Scientist: An arginine on a strand of our target, an Ig-like domain-containing protein from Haplochromini, meets three consecutive residues of a nanobody's CDR3 loop.

The target is: FLSSLFYLSVFFCSLSVPPPQVVNVTDADESVLLPFKTTAVLPQHVTVEWTLTEPTERMVHVYESGNNQPDNQDQDYKDRTEMKEDPLRTGDLSLTLKKPRLTDSGIYTCTVCNKDGHMLLQRVVTLRWKQSAS

The starting nanobody is: QVQLQESGGGLVQAGGSLRLSCAASGISISSKVNAWYRQTPGKQRERIAIITSGGFEEYVDSVKGRFTISRDDAKNTMYLQMNSLIPEDTAVYYCNLERVEGGQILHFWGRGTQVTVSS

The predicted pose of the binder on its target:
Amino acid sequence: FLSSLFYLSVFFCSLSVPPPQVVNVTDADESVLLPFKTTAVLPQHVTVEWTLTEPTERMVHVYESGNNQPDNQDQDYKDRTEMKEDPLRTGDLSLTLKKPRLTDSGIYTCTVCNKDGHMLLQRVVTLRWKQSAS
Amino acid sequence: QVQLQESGGGLVQAGGSLRLSCAASGISISSKVNAWYRQTPGKQRERIAIITSGGFEEYVDSVKGRFTISRDDAKNTMYLQMNSLIPEDTAVYYCNLERVEGGQILHFWGRGTQVTVSS
Repeated sequence: FLSSLFYLSVFFCSLSVPPPQVVNVTDADESVLLPFKTTAVLPQHVTVEWTLTEPTERMVHVYESGNNQPDNQDQDYKDRTEMKEDPLRTGDLSLTLKKPRLTDSGIYTCTVCNKDGHMLLQRVVTLRWKQSAS
Repeated sequence: QVQLQESGGGLVQAGGSLRLSCAASGISISSKVNAWYRQTPGKQRERIAIITSGGFEEYVDSVKGRFTISRDDAKNTMYLQMNSLIPEDTAVYYCNLERVEGGQILHFWGRGTQVTVSS
């Protein structure tokens, strides 16, 4: 029996997983890294999608078959996103977001899908804008 | 290469039983949290059962007493025993591993297996 105010979701998360990852950014930062690195060996024919999922859904970056796909990218992110070289071989799917803005704040989800659309791997990162007094 | 593959789904009469398996390759099933999710069309995936590395189990109310999650680390497989099935259990069932790597929470997903419960 669980009596805490955090019963259902939060209690299990506290027992089983570390706290949600938050990345802080300010107007002094020229870029920010949304981290996603894994030692798991990934298939080479997958799509890697970084999406802003909250407050509104926007396509941030798409990587498929060795190519970044700028045509699928939301215009607000154009020319501001970068992934490392050979991310499927290295397991480093981190996204660099350049010239961060207050409106970039939110919950980012990276999803690795096979060619059939099945989700294989997922990472959630919260980007939080910190005020300059902080 | 990493893969989670569910099996054991299919068509079953109400009141029947199924045992789902999730075999991991390229990754260890031994994680802090293993879970089963299910999804019906047009809805988000629902986590219905978890098992932790310490053996703690938790279930949503709708399956409590009917479903049992288990894990066999030697076979690199986890299971969902599903008893007393009802038509409302019809869904695609997915296994999920929540792994922590370098302070990062990563969710690995299987391809899913269909369970259909007919009256």

Colleague: That is target Arg123, numbering each chain sequentially rather than by an antibody scheme. CDR3 runs along the target strand from Leu120 to Arg123 and touches the loop from Phe36 to Ala40. Every structure and outcome here is computed, not measured.

Scientist: If the binder carries Glu101Arg and Phe108Val, both in CDR3, does binding get stronger?

Colleague: No, it is predicted to weaken greatly. Glu101 hydrogen-bonds to target Thr38 and Thr39, while Phe108 rests against target Ala40 and Leu121. The mutant has no reliable placement. Arginine cannot accept hydrogen bonds as glutamate does, and valine covers less surface, so either could be responsible. The start remains the incumbent, our best design so far.

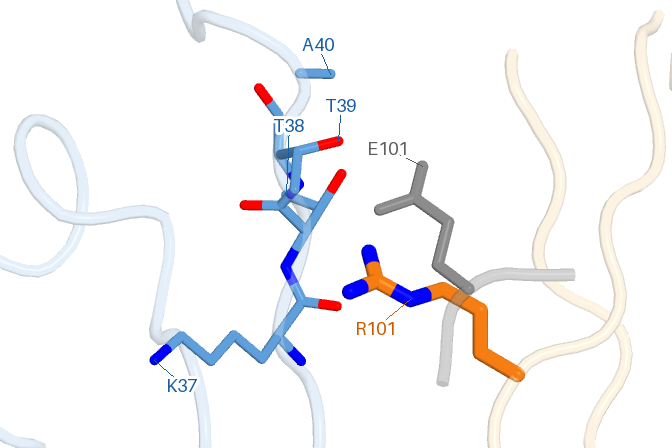
Glu101Arg is laid onto the earlier pose, with the old side chain gray, the new one orange and target Lys37 to Ala40 blue. The close-ups each come from a single predicted structure, whose polar contacts are dashed; the discussion ignores those that don't recur across predictions.

Scientist: Does His107Gln with Phe108Leu improve or worsen binding?

Colleague: It worsens predicted binding severely. His107 pairs its backbone with target Gln122, which glutamine could also do, but this mutant cannot be placed with confidence. Leucine may be a poor substitute for the ring against target Ala40 and Leu121, though the two replacements cannot be separated.

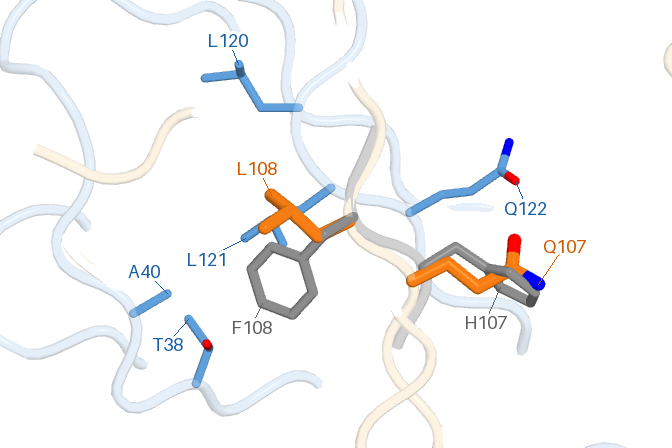
His107Gln and Phe108Leu appear with target Ala40, Leu121 and Gln122.

Scientist: True or false: the CDR3 mutant with Gly102Tyr and Ile105Thr binds less tightly than the incumbent.

Colleague: False; it is predicted to bind more tightly, and becomes the incumbent. Glycine has no consistent contact, whereas Tyr102 lies against target Lys37, Thr38 and Thr39. Thr105 still touches target Pro18 but loses a backbone hydrogen bond to Arg123. The binder shifts, and its Leu106 reaches target Leu121. The ring's added coverage plausibly helps, although threonine may contribute.

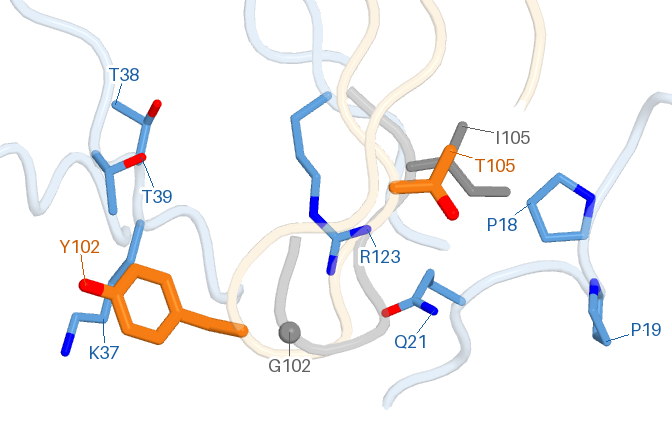
Gly102Tyr and Ile105Thr appear with target Pro18, Lys37, Thr38, Thr39 and Arg123.

Scientist: Is binding preserved, improved or reduced following Phe56Leu in CDR2 and Glu101Val?

Colleague: Greatly reduced, in the prediction, with no dependable pose. Phe56 has no regular target contact to lose, so suspicion falls on valine, whose side chain cannot hydrogen-bond to the target's two threonines.

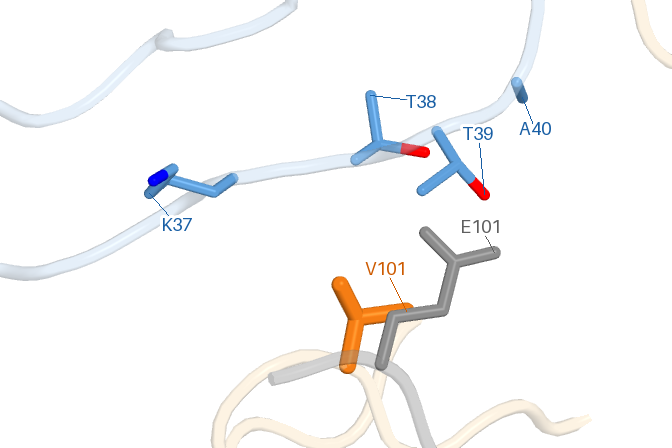
Glu101Val is laid onto the earlier pose beside target Lys37 to Ala40.

Scientist: Judge Gly54Asp in CDR2 with Leu106Ile in CDR3: does binding drop?

Colleague: No, predicted binding climbs, and both replacements carry forward. Position 54 makes no lasting contact either way. Ile106 keeps target Phe36, Thr38 and Leu121 but leaves Arg123, which regains its hydrogen bond with the backbone of binder Thr105. Isoleucine branches close to the backbone and may suit this extended stretch, though its effect is not isolated.

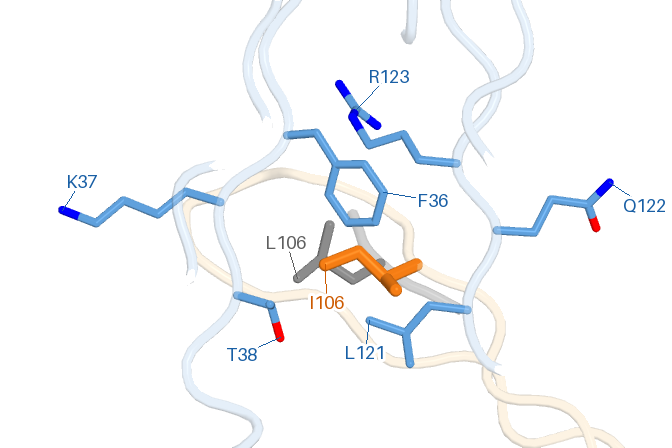
Leu106Ile appears among target Phe36, Thr38, Leu121 and Arg123.

Scientist: With Tyr59Ile in CDR2 and His107Phe, does the mutant bind more tightly or more loosely than the incumbent?

Colleague: More tightly, by prediction, making it the new incumbent. Ile59 grazes target Leu15, where tyrosine has no stable contact, and Phe107 keeps the backbone pairing with target Gln122. New contacts form in the framework: binder Glu46 meets target Ser14, and the backbone of binder Arg47 hydrogen-bonds to Ser14 and Leu15. The replacements may favor this arrangement indirectly, but their own contacts do not show how.

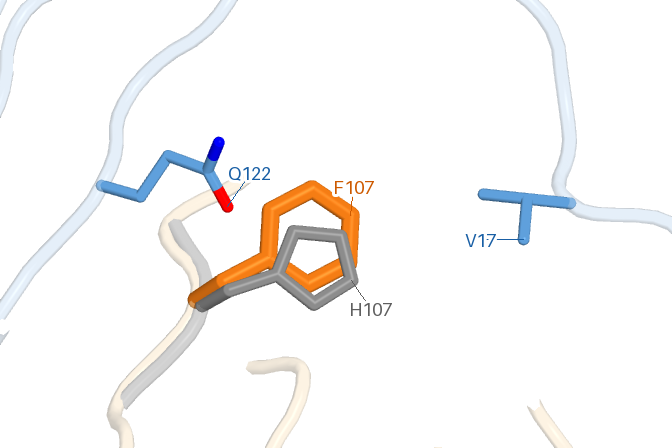
His107Phe appears near target Val17 and Gln122, with the old binder laid onto the new pose.

Scientist: If CDR3 carries Glu98Asp and Glu101Asn, does binding get stronger?

Colleague: No, it is expected to weaken sharply. The shorter Asp98 loses a faint touch on target Pro18. Asn101 only brushes target Lys37 to Thr39, without glutamate's hydrogen bonds, and the new framework contacts disappear. Polarity alone seems insufficient at 101; reach and charge probably matter.

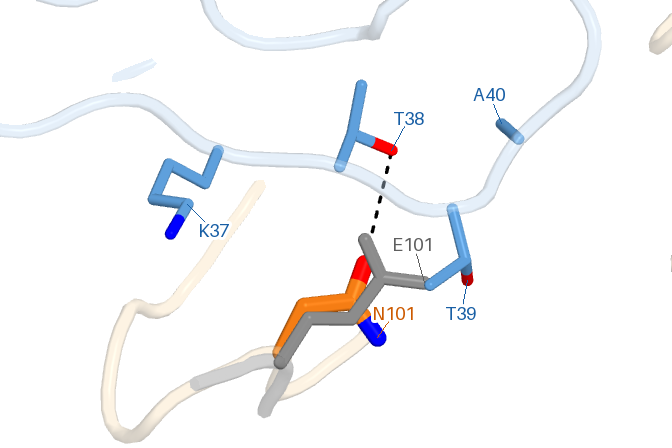
Glu101Asn appears beside target Lys37 to Ala40.

Scientist: Does Tyr102Phe with Phe107Gln improve or worsen binding?

Colleague: It worsens modelled binding. Phe102 touches target Lys37 and Thr39 just as the incumbent's tyrosine does, and Gln107 retains the backbone pairing. However, the pose moves and those framework contacts are lost. Either the missing hydroxyl at 102 or the missing ring at 107 could matter.

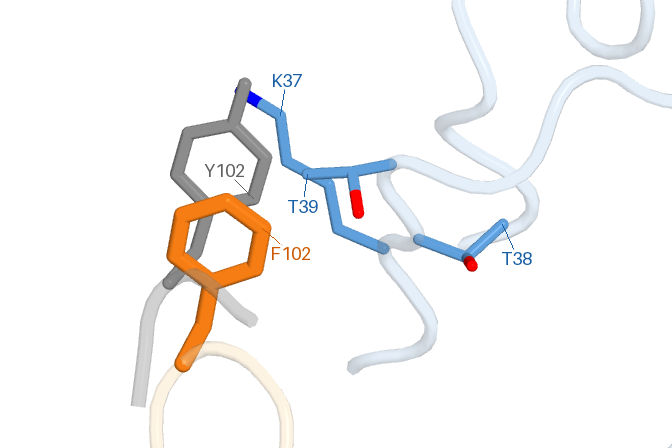
Tyr102Phe appears with target Lys37, Thr38 and Thr39.

Scientist: True or false: Tyr102Gln with Phe107Val binds less tightly than the incumbent.

Colleague: True, it is predicted to bind far less tightly. Gln102 lets go of target Lys37 and Thr39, suggesting that a flexible amide covers this loop less well than a ring. Val107 still pairs with target Gln122, but the binder shifts and loses the same framework contacts.

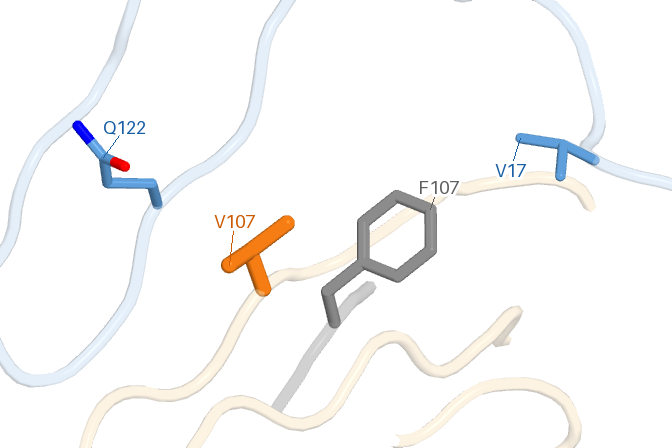
Phe107Val appears with target Val17 and Gln122.

Scientist: Is binding preserved, improved or reduced following Tyr102Thr and Ile106Leu?

Colleague: Reduced, as computed. Thr102 loses the target loop, perhaps being too short. Restoring leucine at 106 trades target Leu121 for Arg123. In the shifted pose, binder Val2 gains target Leu120, while the Glu46 and Arg47 contacts go.

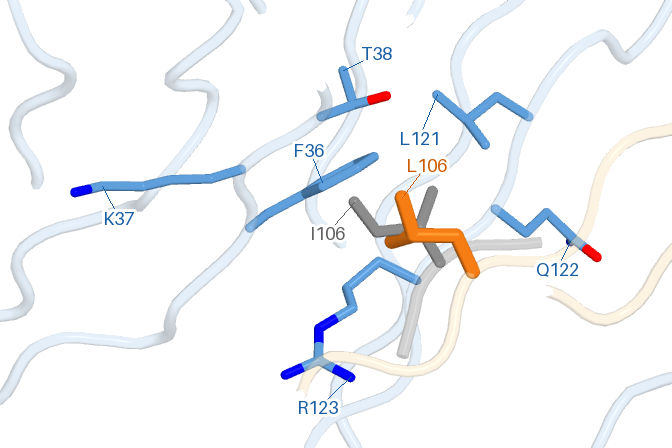
Ile106Leu appears among target Phe36, Thr38, Leu121 and Arg123.

Scientist: Judge Thr105Pro with Phe107Met: does binding drop?

Colleague: Yes, predicted binding drops. In the incumbent, Thr105 makes backbone hydrogen bonds to target Gln21 and Arg123. Proline keeps only the latter, plausibly because it lacks a backbone amide hydrogen. Met107 adds packing to its pairing with target Gln122, yet the Glu46 and Arg47 contacts are lost.

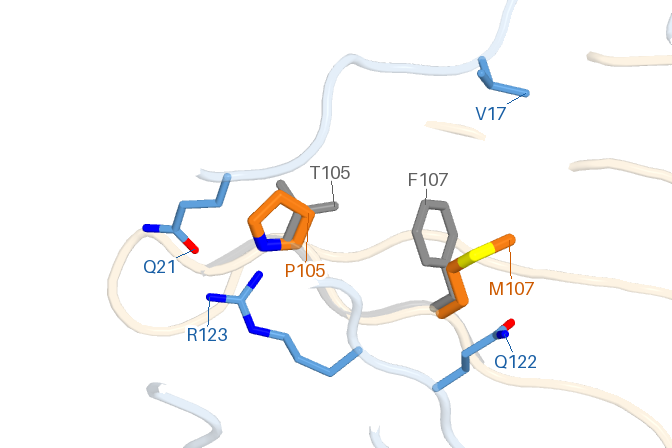
Thr105Pro and Phe107Met appear with target Val17, Gln21, Gln122 and Arg123.

Scientist: Does Ile59Leu with Thr105Asp bind more tightly or more loosely than the incumbent?

Colleague: Neither; it is predicted to bind about as well, so the incumbent stays. Leu59 grazes target Leu15 as isoleucine does. Asp105 keeps both backbone bonds and also leans on target Gln21, while binder Phe107 gains packing against target Gln122. Position 105 may tolerate the change because it bonds through its backbone.

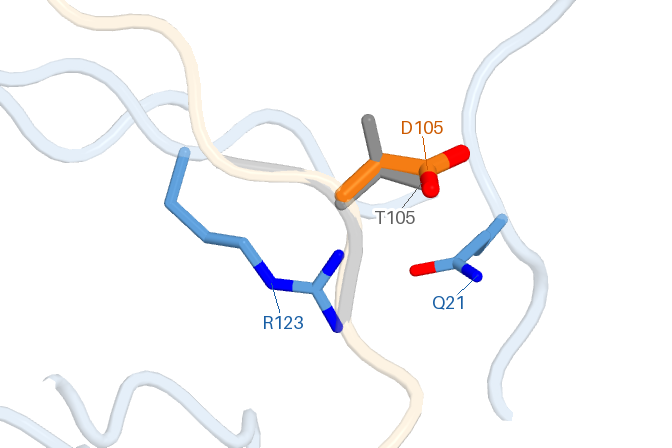
Thr105Asp appears with target Gln21 and Arg123.

Scientist: If the binder carries Glu58Leu in CDR2 and Thr105Tyr, does binding get stronger?

Colleague: No, it is expected to weaken instead. Leu58 loses glutamate's contact with target Leu15. Tyr105 spreads over target Pro18, Pro19 and Gln21 but gives up the backbone bond to Arg123, and the binder's Glu46 and Arg47 contacts vanish. The extra packing apparently fails to compensate.

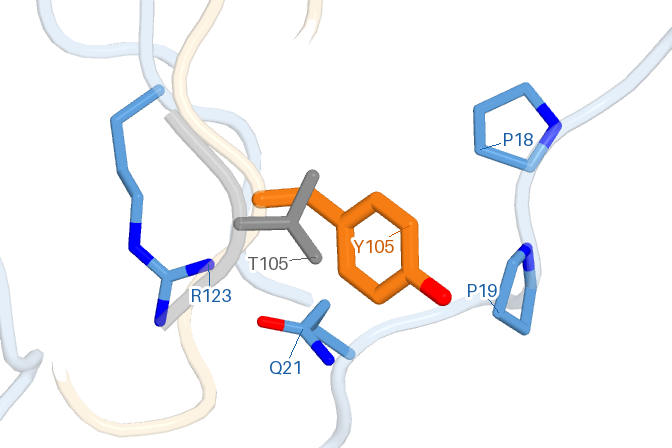
Thr105Tyr appears with target Pro18, Pro19, Gln21 and Arg123.

Scientist: Does Gly103Phe with Phe107Ser, both in CDR3, improve or worsen binding?

Colleague: It worsens predicted binding greatly. Phe103 loses glycine's backbone hydrogen bond to target Gln21 and finds no steady partner, so the loop may need glycine's flexibility. Ser107 keeps the backbone pairing, and binder Gln104 gains a hydrogen bond to target Arg123, but the Glu46 and Arg47 contacts go again.

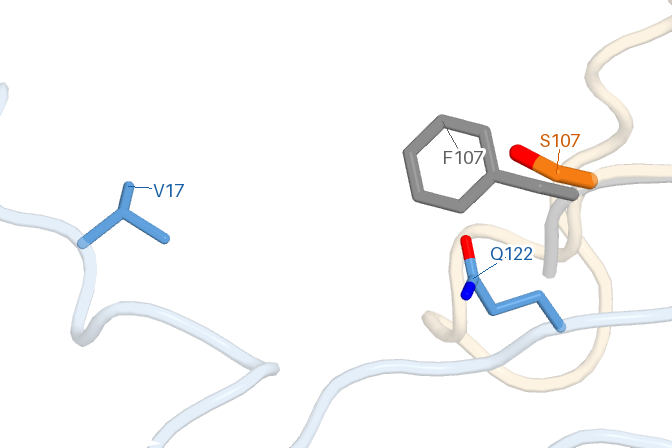
Phe107Ser appears with target Val17 and Gln122.

Scientist: True or false: the mutant with Ile50Gly in CDR2 and Glu101Tyr binds less tightly than the incumbent.

Colleague: True, far less tightly in the prediction. Glycine removes the side chain touching target Leu15. Tyr101 lies against target Thr38 and Thr39 without glutamate's hydrogen bonds. New packing appears at target Val41, Leu120 and Gln122, while the binder's Glu46 and Arg47 contacts disappear. Both replacements remove interactions, so both may hurt.

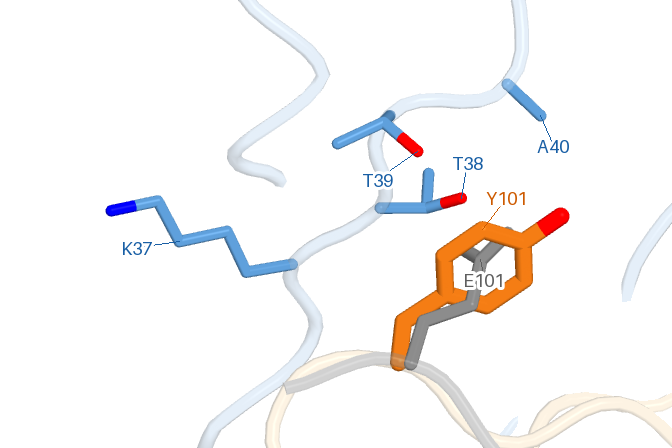
Glu101Tyr appears beside target Lys37 to Ala40.

Scientist: Is binding preserved, improved or reduced following Tyr102Phe and Phe107Met?

Colleague: Reduced, as modelled. Phe102 retains target Lys37 and Thr39, and Met107 keeps its backbone pairing while adding packing against target Pro18 and Gln122. Binder Arg47 finds a different hydrogen bond to target Leu15, but its backbone bonds and the Glu46 contact are lost. Contacts at the replaced positions do not explain the decline.

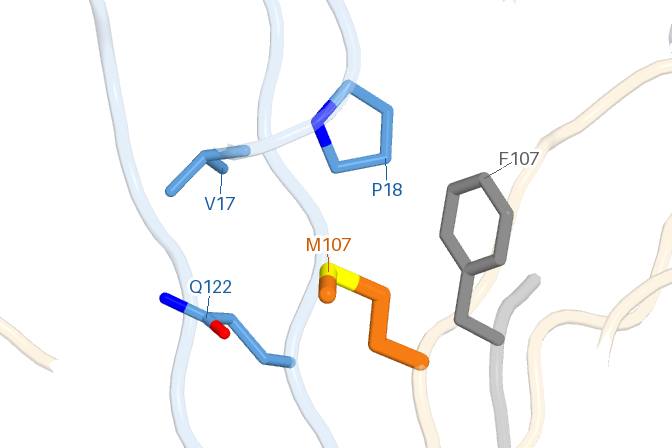
Phe107Met appears with target Val17, Pro18 and Gln122.

Scientist: Which design is best overall?

Colleague: The incumbent, carrying Gly54Asp, Tyr59Ile, Gly102Tyr, Ile105Thr, Leu106Ile and His107Phe. It is predicted to bind far better than the start, with a confidently modelled interface.

Its sequence is: QVQLQESGGGLVQAGGSLRLSCAASGISISSKVNAWYRQTPGKQRERIAIITSDGFEEIVDSVKGRFTISRDDAKNTMYLQMNSLIPEDTAVYYCNLERVEYGQTIFFWGRGTQVTVSS

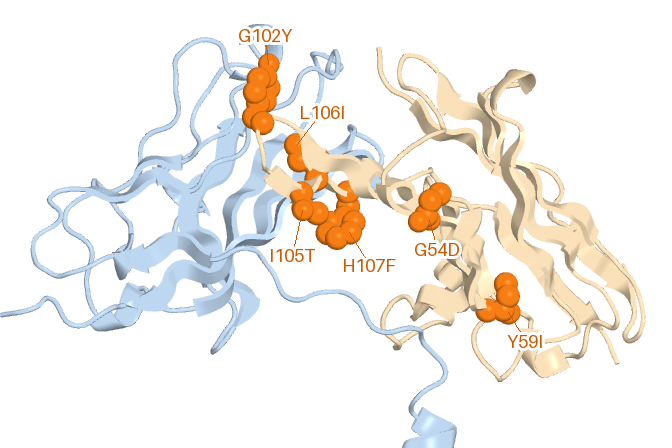
The final complex shows the target in pale blue and the binder in pale orange, with side chains that differ from the start as orange spheres.

Scientist: What does this target want from a binder?

Colleague: The predictions favor backbone pairing from binder Phe107 and Trp109 to target Gln122 and Leu120, with hydrophobic Ile106 and Phe108 against target Leu121. They favor glutamate at binder position 101 to hydrogen-bond with target Thr38 and Thr39, tyrosine at 102 to cover that loop, glycine at 103, and a small polar residue at 105. Binder Glu46, Arg47, Ile50 and Glu58 form a second patch around target Ser14 and Leu15.

They disfavor replacing binder Glu101, Tyr102, Phe107 or Phe108, adding bulk at 103, and putting proline or tyrosine at 105. Extra packing seems a poor trade for lost hydrogen bonds. Because every mutant carries two replacements, each single-position preference remains an inference.